Biochemist: A phenylalanine on a helix, with an arginine and a glutamate close by, marks this site on the protein with UniProt accession Q0ATU2. The binder is an antibody Fv, numbered sequentially along each chain.

The target: MLDKKARIRTSREYRNVFEKGKRLSGRFLIIYYVENALDNNRFGFITNKKIGMAVIRNRIKRQLRAIVREYQGQVKNKHDIVLVARAGIGKSSFEGMEKDYIAIMKKAGLFARNANKID

The starting design: VH: QVQLVQSGAEVKKPGSSVKVSCKASGYTFTSYYMHWVRQAPGQGLEWIGYINPSTGYTRYNQKFKDKATITADESTNTAYMELSSLRSEDTAVYYCARGDMWYSDFDYWGQGTLVTVSS VL: DIQMTQSPSTLSASVGDRVTITCSASSDISYMHWYQQKPGKAPKLLIYDASYLESGVPARFSGSGSGTEFTLTISSLQPDDFATYYCQQYNSYPLTFGQGTKVEVK

Structure prediction before any mutation:
Amino acid sequence: MLDKKARIRTSREYRNVFEKGKRLSGRFLIIYYVENALDNNRFGFITNKKIGMAVIRNRIKRQLRAIVREYQGQVKNKHDIVLVARAGIGKSSFEGMEKDYIAIMKKAGLFARNANKID
Amino acid sequence: QVQLVQSGAEVKKPGSSVKVSCKASGYTFTSYYMHWVRQAPGQGLEWIGYINPSTGYTRYNQKFKDKATITADESTNTAYMELSSLRSEDTAVYYCARGDMWYSDFDYWGQGTLVTVSS
Amino acid sequence: DIQMTQSPSTLSASVGDRVTITCSASSDISYMHWYQQKPGKAPKLLIYDASYLESGVPARFSGSGSGTEFTLTISSLQPDDFATYYCQQYNSYPLTFGQGTKVEVK
């Protein structure tokens, strides 16, 4: 479970990341990210109605939170990062989402220097 | 029931301005961005920019930065686009289109407003 | 700016034909949207994120592709499908459209 400090909480915080941040797209995910003025990272999660009903959207958010929690120690600090689920994510596996997340975070340069050596 | 109704056609002289309106109904106006897209006669679609109606934040295609000014009035659920210093090449149909903040898929469009610039 | 290039620019076809339209992006965009536009009318969202049909769109329409190459396919062309089709990327600003593909009667 992500710590309360590690959550993007308000609509204003979400809009700031979208409007001021950089965007990268993967197969199942889009990330938006921007430097923050904190000592820590914050994560947000967006699912859209095109993904499915609320039960499905909540399951996807839970899976994405678990993935983020697994790798959060490898993420460079002082970033607000929003993960946006794409329409095809409902047909992906947990492993597929995980691989997509890793690939996008590497492409964004958001993993710490040694992230590629983790076994 | 989502509807975007634009103001009527305009005939303008070079050097003048025009302000096109787009009145939204059937949804929460501040939950979506309002985009403007133009189509010159016999040509394709060109994105002009958007406004976040809840904050007034705008983003422009650099090509139109000094041509277009996008505003919104939350109290009347109406977005506006003003075109300044009109020239004959500004002759086009101008559309408003509702876009999701994250996905930018334009699921509802206004009917279009023809702006004709001629002497 | 990401350039979206459609092919062909014009396509002549008969009712019942299988029609394929392509859209190429100048850099990796992962996914994109397709719109249909009939003369004198606003564009209509047809397919979002390359392959998902918007509500109310007939099943004869399908989309595929990822990265830089995308296709829109009409499995059996109907009279209502004679129109101009546009692709649109949303990977970066400015948002850009392809130049359009006009599907017309052979």

How do they meet?

Structural biologist: All structures and outcomes here are model predictions, so experiments might show something different. That phenylalanine is target Phe18. Heavy Trp102 lies against it and against target Tyr14, Tyr32, Ile46, Val82 and Val84, while the light chain reaches target Arg23, Lys50 and Arg86. This design is our first baseline.

Biochemist: What does heavy Y32N do?

Structural biologist: Heavy Tyr32 has no consistent contact with the target. The change is strongly disfavored by the calculation, and no reliable binding arrangement emerges. Contacts don't explain this, though the ring may support its own loop.

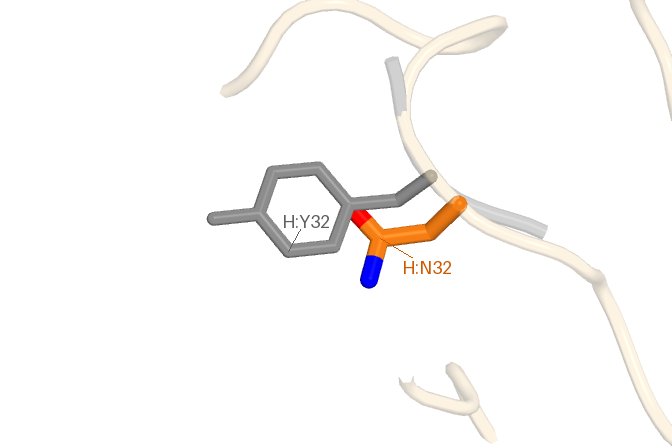
Heavy Y32N, with no target residue near enough to draw; close-ups show old side chains in gray, new ones in orange and target residues in blue. Each close-up shows one of several predicted models, with close polar atoms joined by dashes; the text counts only contacts that most of the models share.

Biochemist: And heavy M101E and S104G with light S30D?

Structural biologist: Heavy Met101 rests on target Phe18, heavy Ser104 has no lasting partner, and light Ser30 hydrogen-bonds to the backbone of target Ser25. This variant is a poorer predicted binder. The model cannot place it with confidence, and no single change can be blamed.

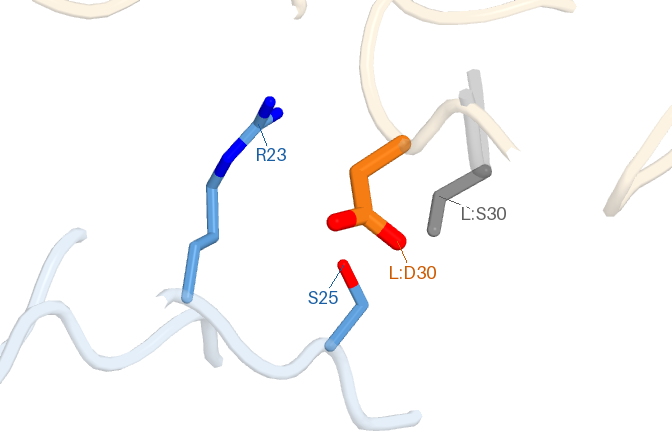
Light S30D near target Arg23 and Ser25, with the old binder overlaid on the new pose.

Biochemist: What about light Y90V?

Structural biologist: Light Tyr90 lies against target Arg23 and Ile30, hydrogen-bonding to Arg86 and, through its backbone, to Arg23. With valine, the design is far less likely to bind, by the model. Its placement is uncertain; a short, branched side chain probably cannot fill the ring's space.

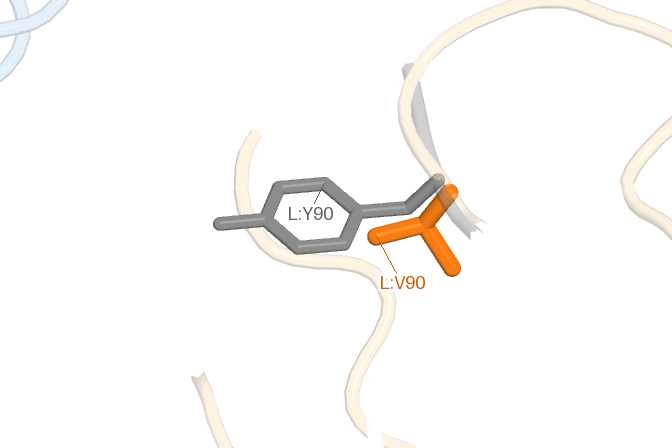
Light Y90V, with the old binder overlaid on the new pose and no target residue near enough to draw.

Biochemist: Suppose heavy D105Y comes with light Y90F?

Structural biologist: Heavy Asp105 forms a salt bridge with target Lys50, and light Tyr90 has the contacts just described. The pair is strongly favored by the calculation and becomes the baseline. Heavy Tyr105 lies along Lys50 and hydrogen-bonds to target Asn48. Light Phe90 keeps Arg23 but gives up Ile30 and Arg86, while the heavy chain gains contacts with target Arg15 and Phe18. A ring against lysine's hydrocarbon stem may be worth more than an exposed charge pair, but either change could be responsible.

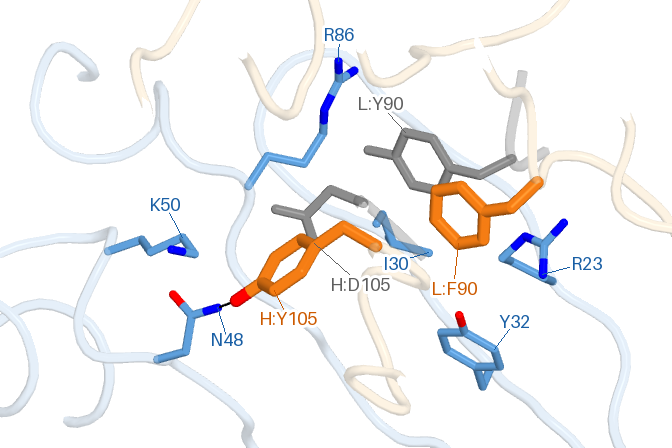
Light Y90F and heavy D105Y among target Arg23, Asn48, Lys50 and Arg86.

Biochemist: How does heavy M101E fare alongside light D49E?

Structural biologist: Heavy Met101 now touches target Arg15 and Phe18. Light Asp49 pairs with target Arg86 and bonds to the backbone of Ala87. The combination is predicted to be neutral, so the baseline stands. Heavy Glu101 forms a salt bridge with Arg15 and still meets Phe18, while light Glu49 keeps the aspartate's partners. The new bridge may only repay the cost of taking a charge out of water.

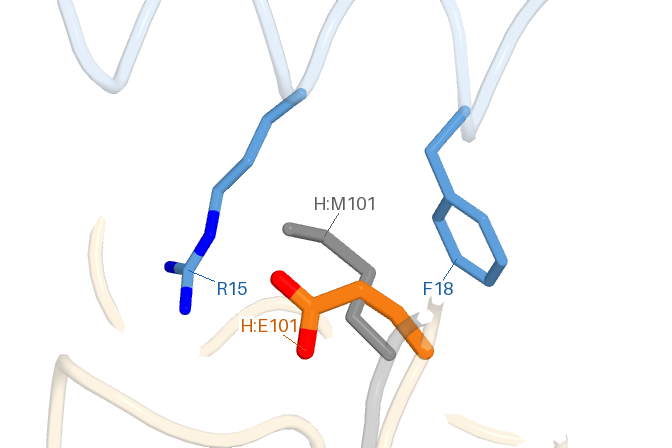
Heavy M101E beside target Arg15 and Phe18.

Biochemist: And light S30G with light N91D?

Structural biologist: Both old residues hydrogen-bond through their backbones, light Ser30 to target Arg86 and light Asn91 to target Arg23. The variant is about as likely to bind, by the model, and is not kept. Light Gly30 only grazes the target, while light Asp91 bonds to target Ser25, so loss and gain may cancel.

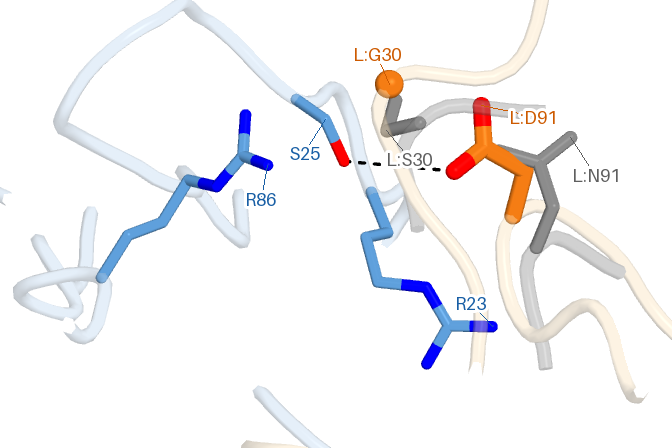
Light S30G and N91D near target Arg23, Ser25 and Arg86.

Biochemist: What if heavy M101E is paired with light S92D?

Structural biologist: Heavy Met101 sits against target Arg15 and Phe18, and light Ser92 just brushes target Arg23. This is a slightly better predicted binder, and both changes carry forward. Heavy Glu101 again bridges to Arg15 and retains Phe18; light Asp92 has no regular contact. Added negative charge may suit this basic target, but the glutamate's mixed results suggest that context matters.

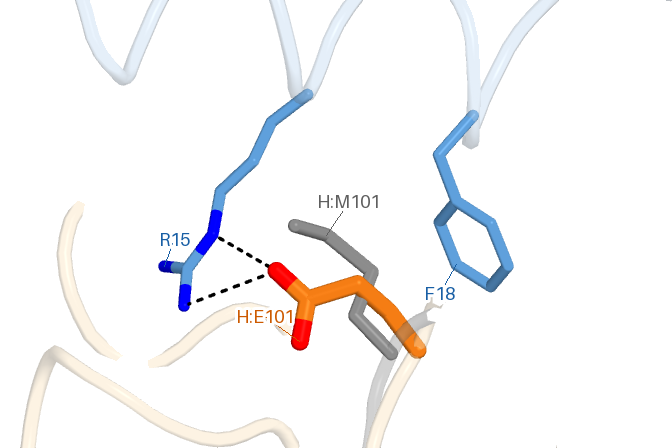
Heavy M101E with target Arg15 and Phe18.

Biochemist: What happens with heavy Y103T?

Structural biologist: Heavy Tyr103 nestles among target Ile46, Asn48, Val84 and Ala85, hydrogen-bonding to the Ala85 backbone. The change is predicted to be highly deleterious. No dependable pose remains, probably because threonine is too short to cover that surface or reach that backbone.

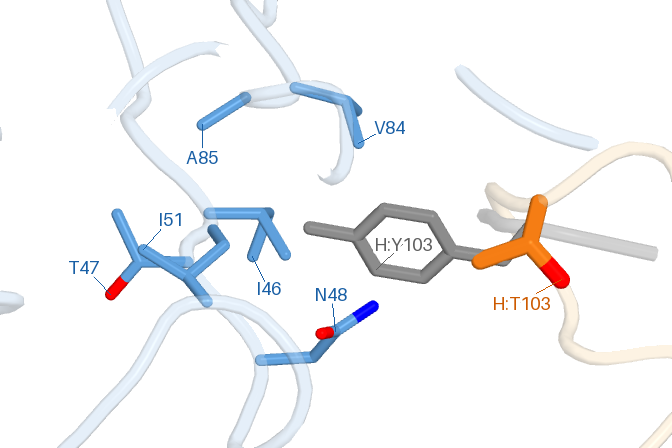
Heavy Y103T among target Ile46, Asn48, Val84 and Ala85.

Biochemist: And light S30D with light F90Y?

Structural biologist: Light Ser30 bonds to target Ser25 and Arg86, while light Phe90 contacts target Phe18 and Arg23. The calculation strongly disfavors this variant. Light Tyr90 bonds to Arg23 and Arg86, but light Asp30 hardly reaches the target, and some heavy-chain contacts with target Arg15 and Phe18 disappear. The Fv may shift to accommodate the hydroxyl or the new charge; their effects cannot be separated.

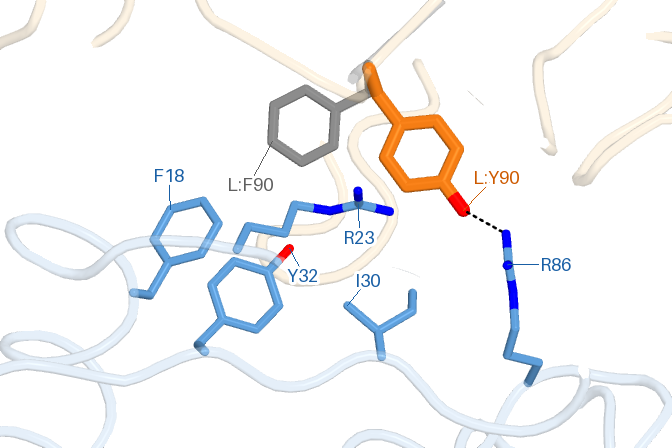
Light F90Y among target Phe18, Arg23, Ile30 and Arg86.

Biochemist: How about heavy Y57T with heavy S104G?

Structural biologist: Heavy Tyr57 leans on target Glu19 and Lys20, and heavy Ser104 has no stable contact. Together the changes are predicted to be slightly beneficial, giving a new baseline. Heavy Thr57 keeps only Glu19, and heavy Gly104 gains no partner, so the contacts offer no clear reason.

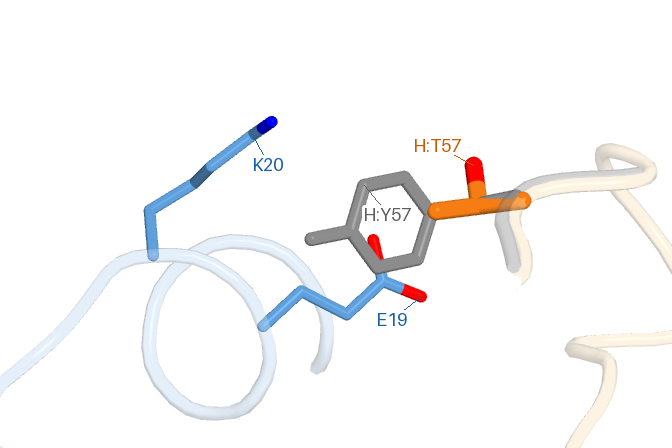
Heavy Y57T beside target Glu19 and Lys20.

Biochemist: What do heavy Y50W and F106M do?

Structural biologist: Heavy Tyr50 touches target Phe18, while heavy Phe106 has no persistent target contact. The calculation neither favors nor disfavors the pair, and the baseline stays. Heavy Trp50 spans target Phe18 and Glu19, and heavy Met106 adds no contact. There seems to be room for the larger ring, with little to gain.

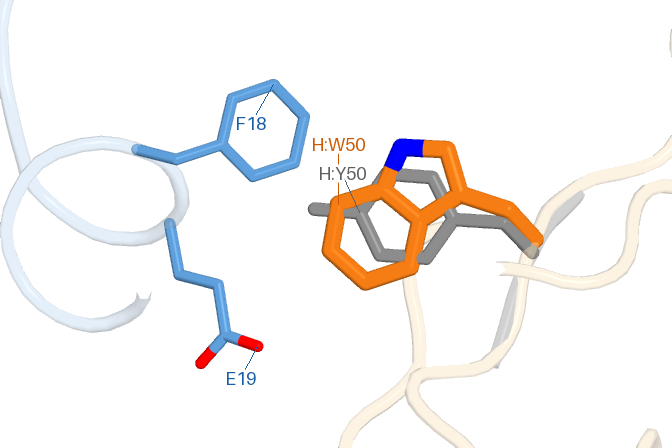
Heavy Y50W beside target Phe18 and Glu19.

Biochemist: And heavy Y33W?

Structural biologist: Heavy Tyr33 lies across target Arg15, Phe18 and Glu19, and hydrogen-bonds to Glu19. Tryptophan makes a much poorer predicted binder. It keeps only Phe18, and heavy Ser31, Tyr50 and Asn52 lose contacts with the same helix. The missing hydroxyl and extra bulk probably spoil a close fit.

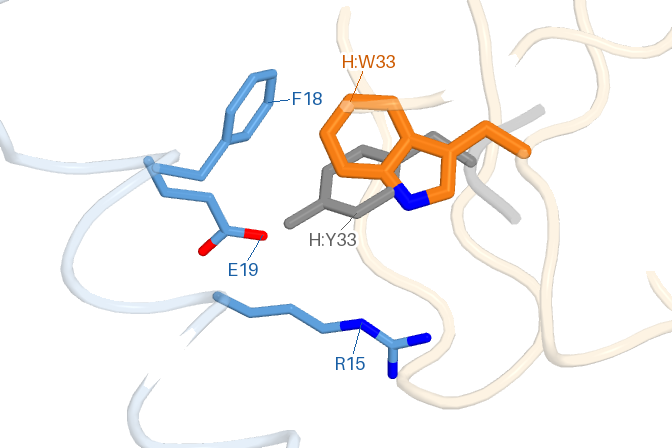
Heavy Y33W with target Arg15, Phe18 and Glu19.

Biochemist: What about heavy T57Y?

Structural biologist: Heavy Thr57 touches target Glu19. Restoring tyrosine is predicted to be neutral, so threonine stays. The ring regains target Lys20 and bonds to the Glu19 backbone, apparently to little effect. This hints that heavy Gly104 contributes to the earlier gain, though the differences are small.

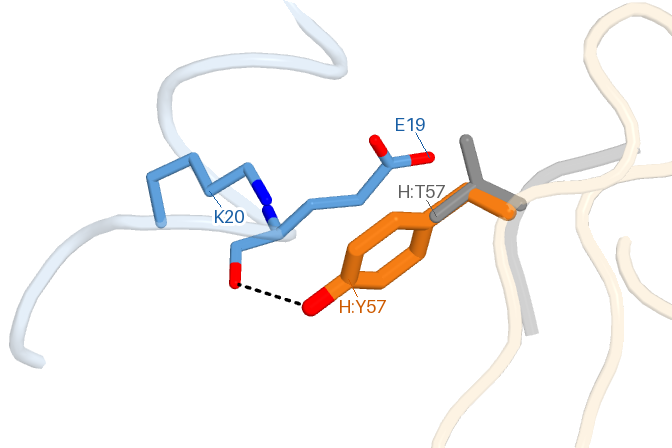
Heavy T57Y beside target Glu19 and Lys20.

Biochemist: And light D28S, N91D and D92S together?

Structural biologist: Light Asp28 and Asp92 have no regular partners, while light Asn91 bonds through its backbone to target Arg23. The variant is an equally good predicted binder, within small differences, and is not adopted. Light Asp91 preserves that bond, Ser92 skims the same arginine, and light Ser28 stays free. These side chains probably matter little.

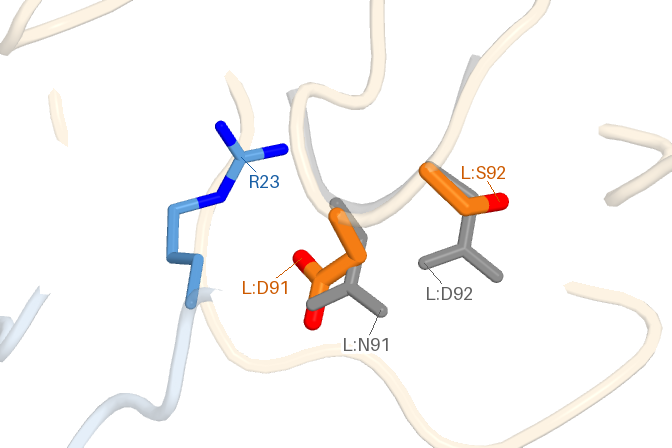
Light N91D and D92S near target Arg23.

Biochemist: Which design comes out best overall?

Structural biologist: The one carrying heavy Y57T, M101E, S104G and D105Y with light Y90F and S92D. It is far more likely to bind than the starting design, by the model, and its interface is confidently predicted.

Its sequence: VH: QVQLVQSGAEVKKPGSSVKVSCKASGYTFTSYYMHWVRQAPGQGLEWIGYINPSTGTTRYNQKFKDKATITADESTNTAYMELSSLRSEDTAVYYCARGDEWYGYFDYWGQGTLVTVSS VL: DIQMTQSPSTLSASVGDRVTITCSASSDISYMHWYQQKPGKAPKLLIYDASYLESGVPARFSGSGSGTEFTLTISSLQPDDFATYYCQQFNDYPLTFGQGTKVEVK

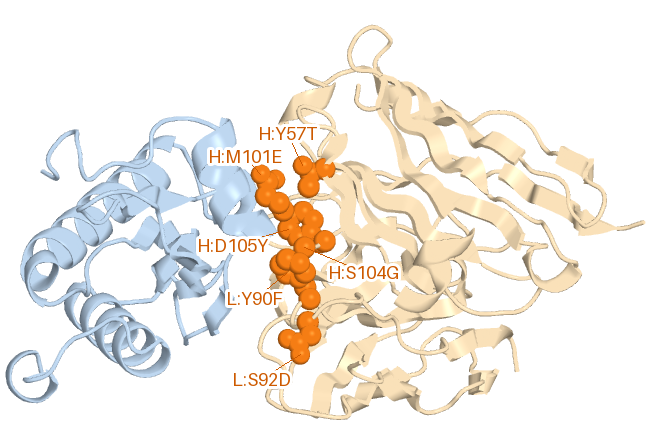
The final complex, with the target pale blue, the binder pale orange and side chains that differ from the start as orange spheres.

Biochemist: So what does this target want from a binder?

Structural biologist: The predictions favor an aromatic core: heavy Tyr33 against target Phe18 and Glu19, and heavy Tyr103 reaching the target Ala85 backbone. Heavy Trp102 covers the hydrophobic patch, although no variant tests it. Heavy Tyr105 at target Asn48 and Lys50, and light Phe90 at target Arg23, are favored as a pair.

Around that core, acidic side chains meet the target's basic ones: heavy Glu101 with Arg15, light Asp49 with Arg86, and light Glu54 with Lys50. Extra acids bring slight predicted gains at most, and heavy position 57 accepts threonine or tyrosine.

The predictions argue against swapping the rings at heavy 32, heavy 103 or light 90 for small side chains, and against tryptophan at heavy 33. Aspartate at light 30 is also suspect, since both variants carrying it are disfavored, though neither isolates it.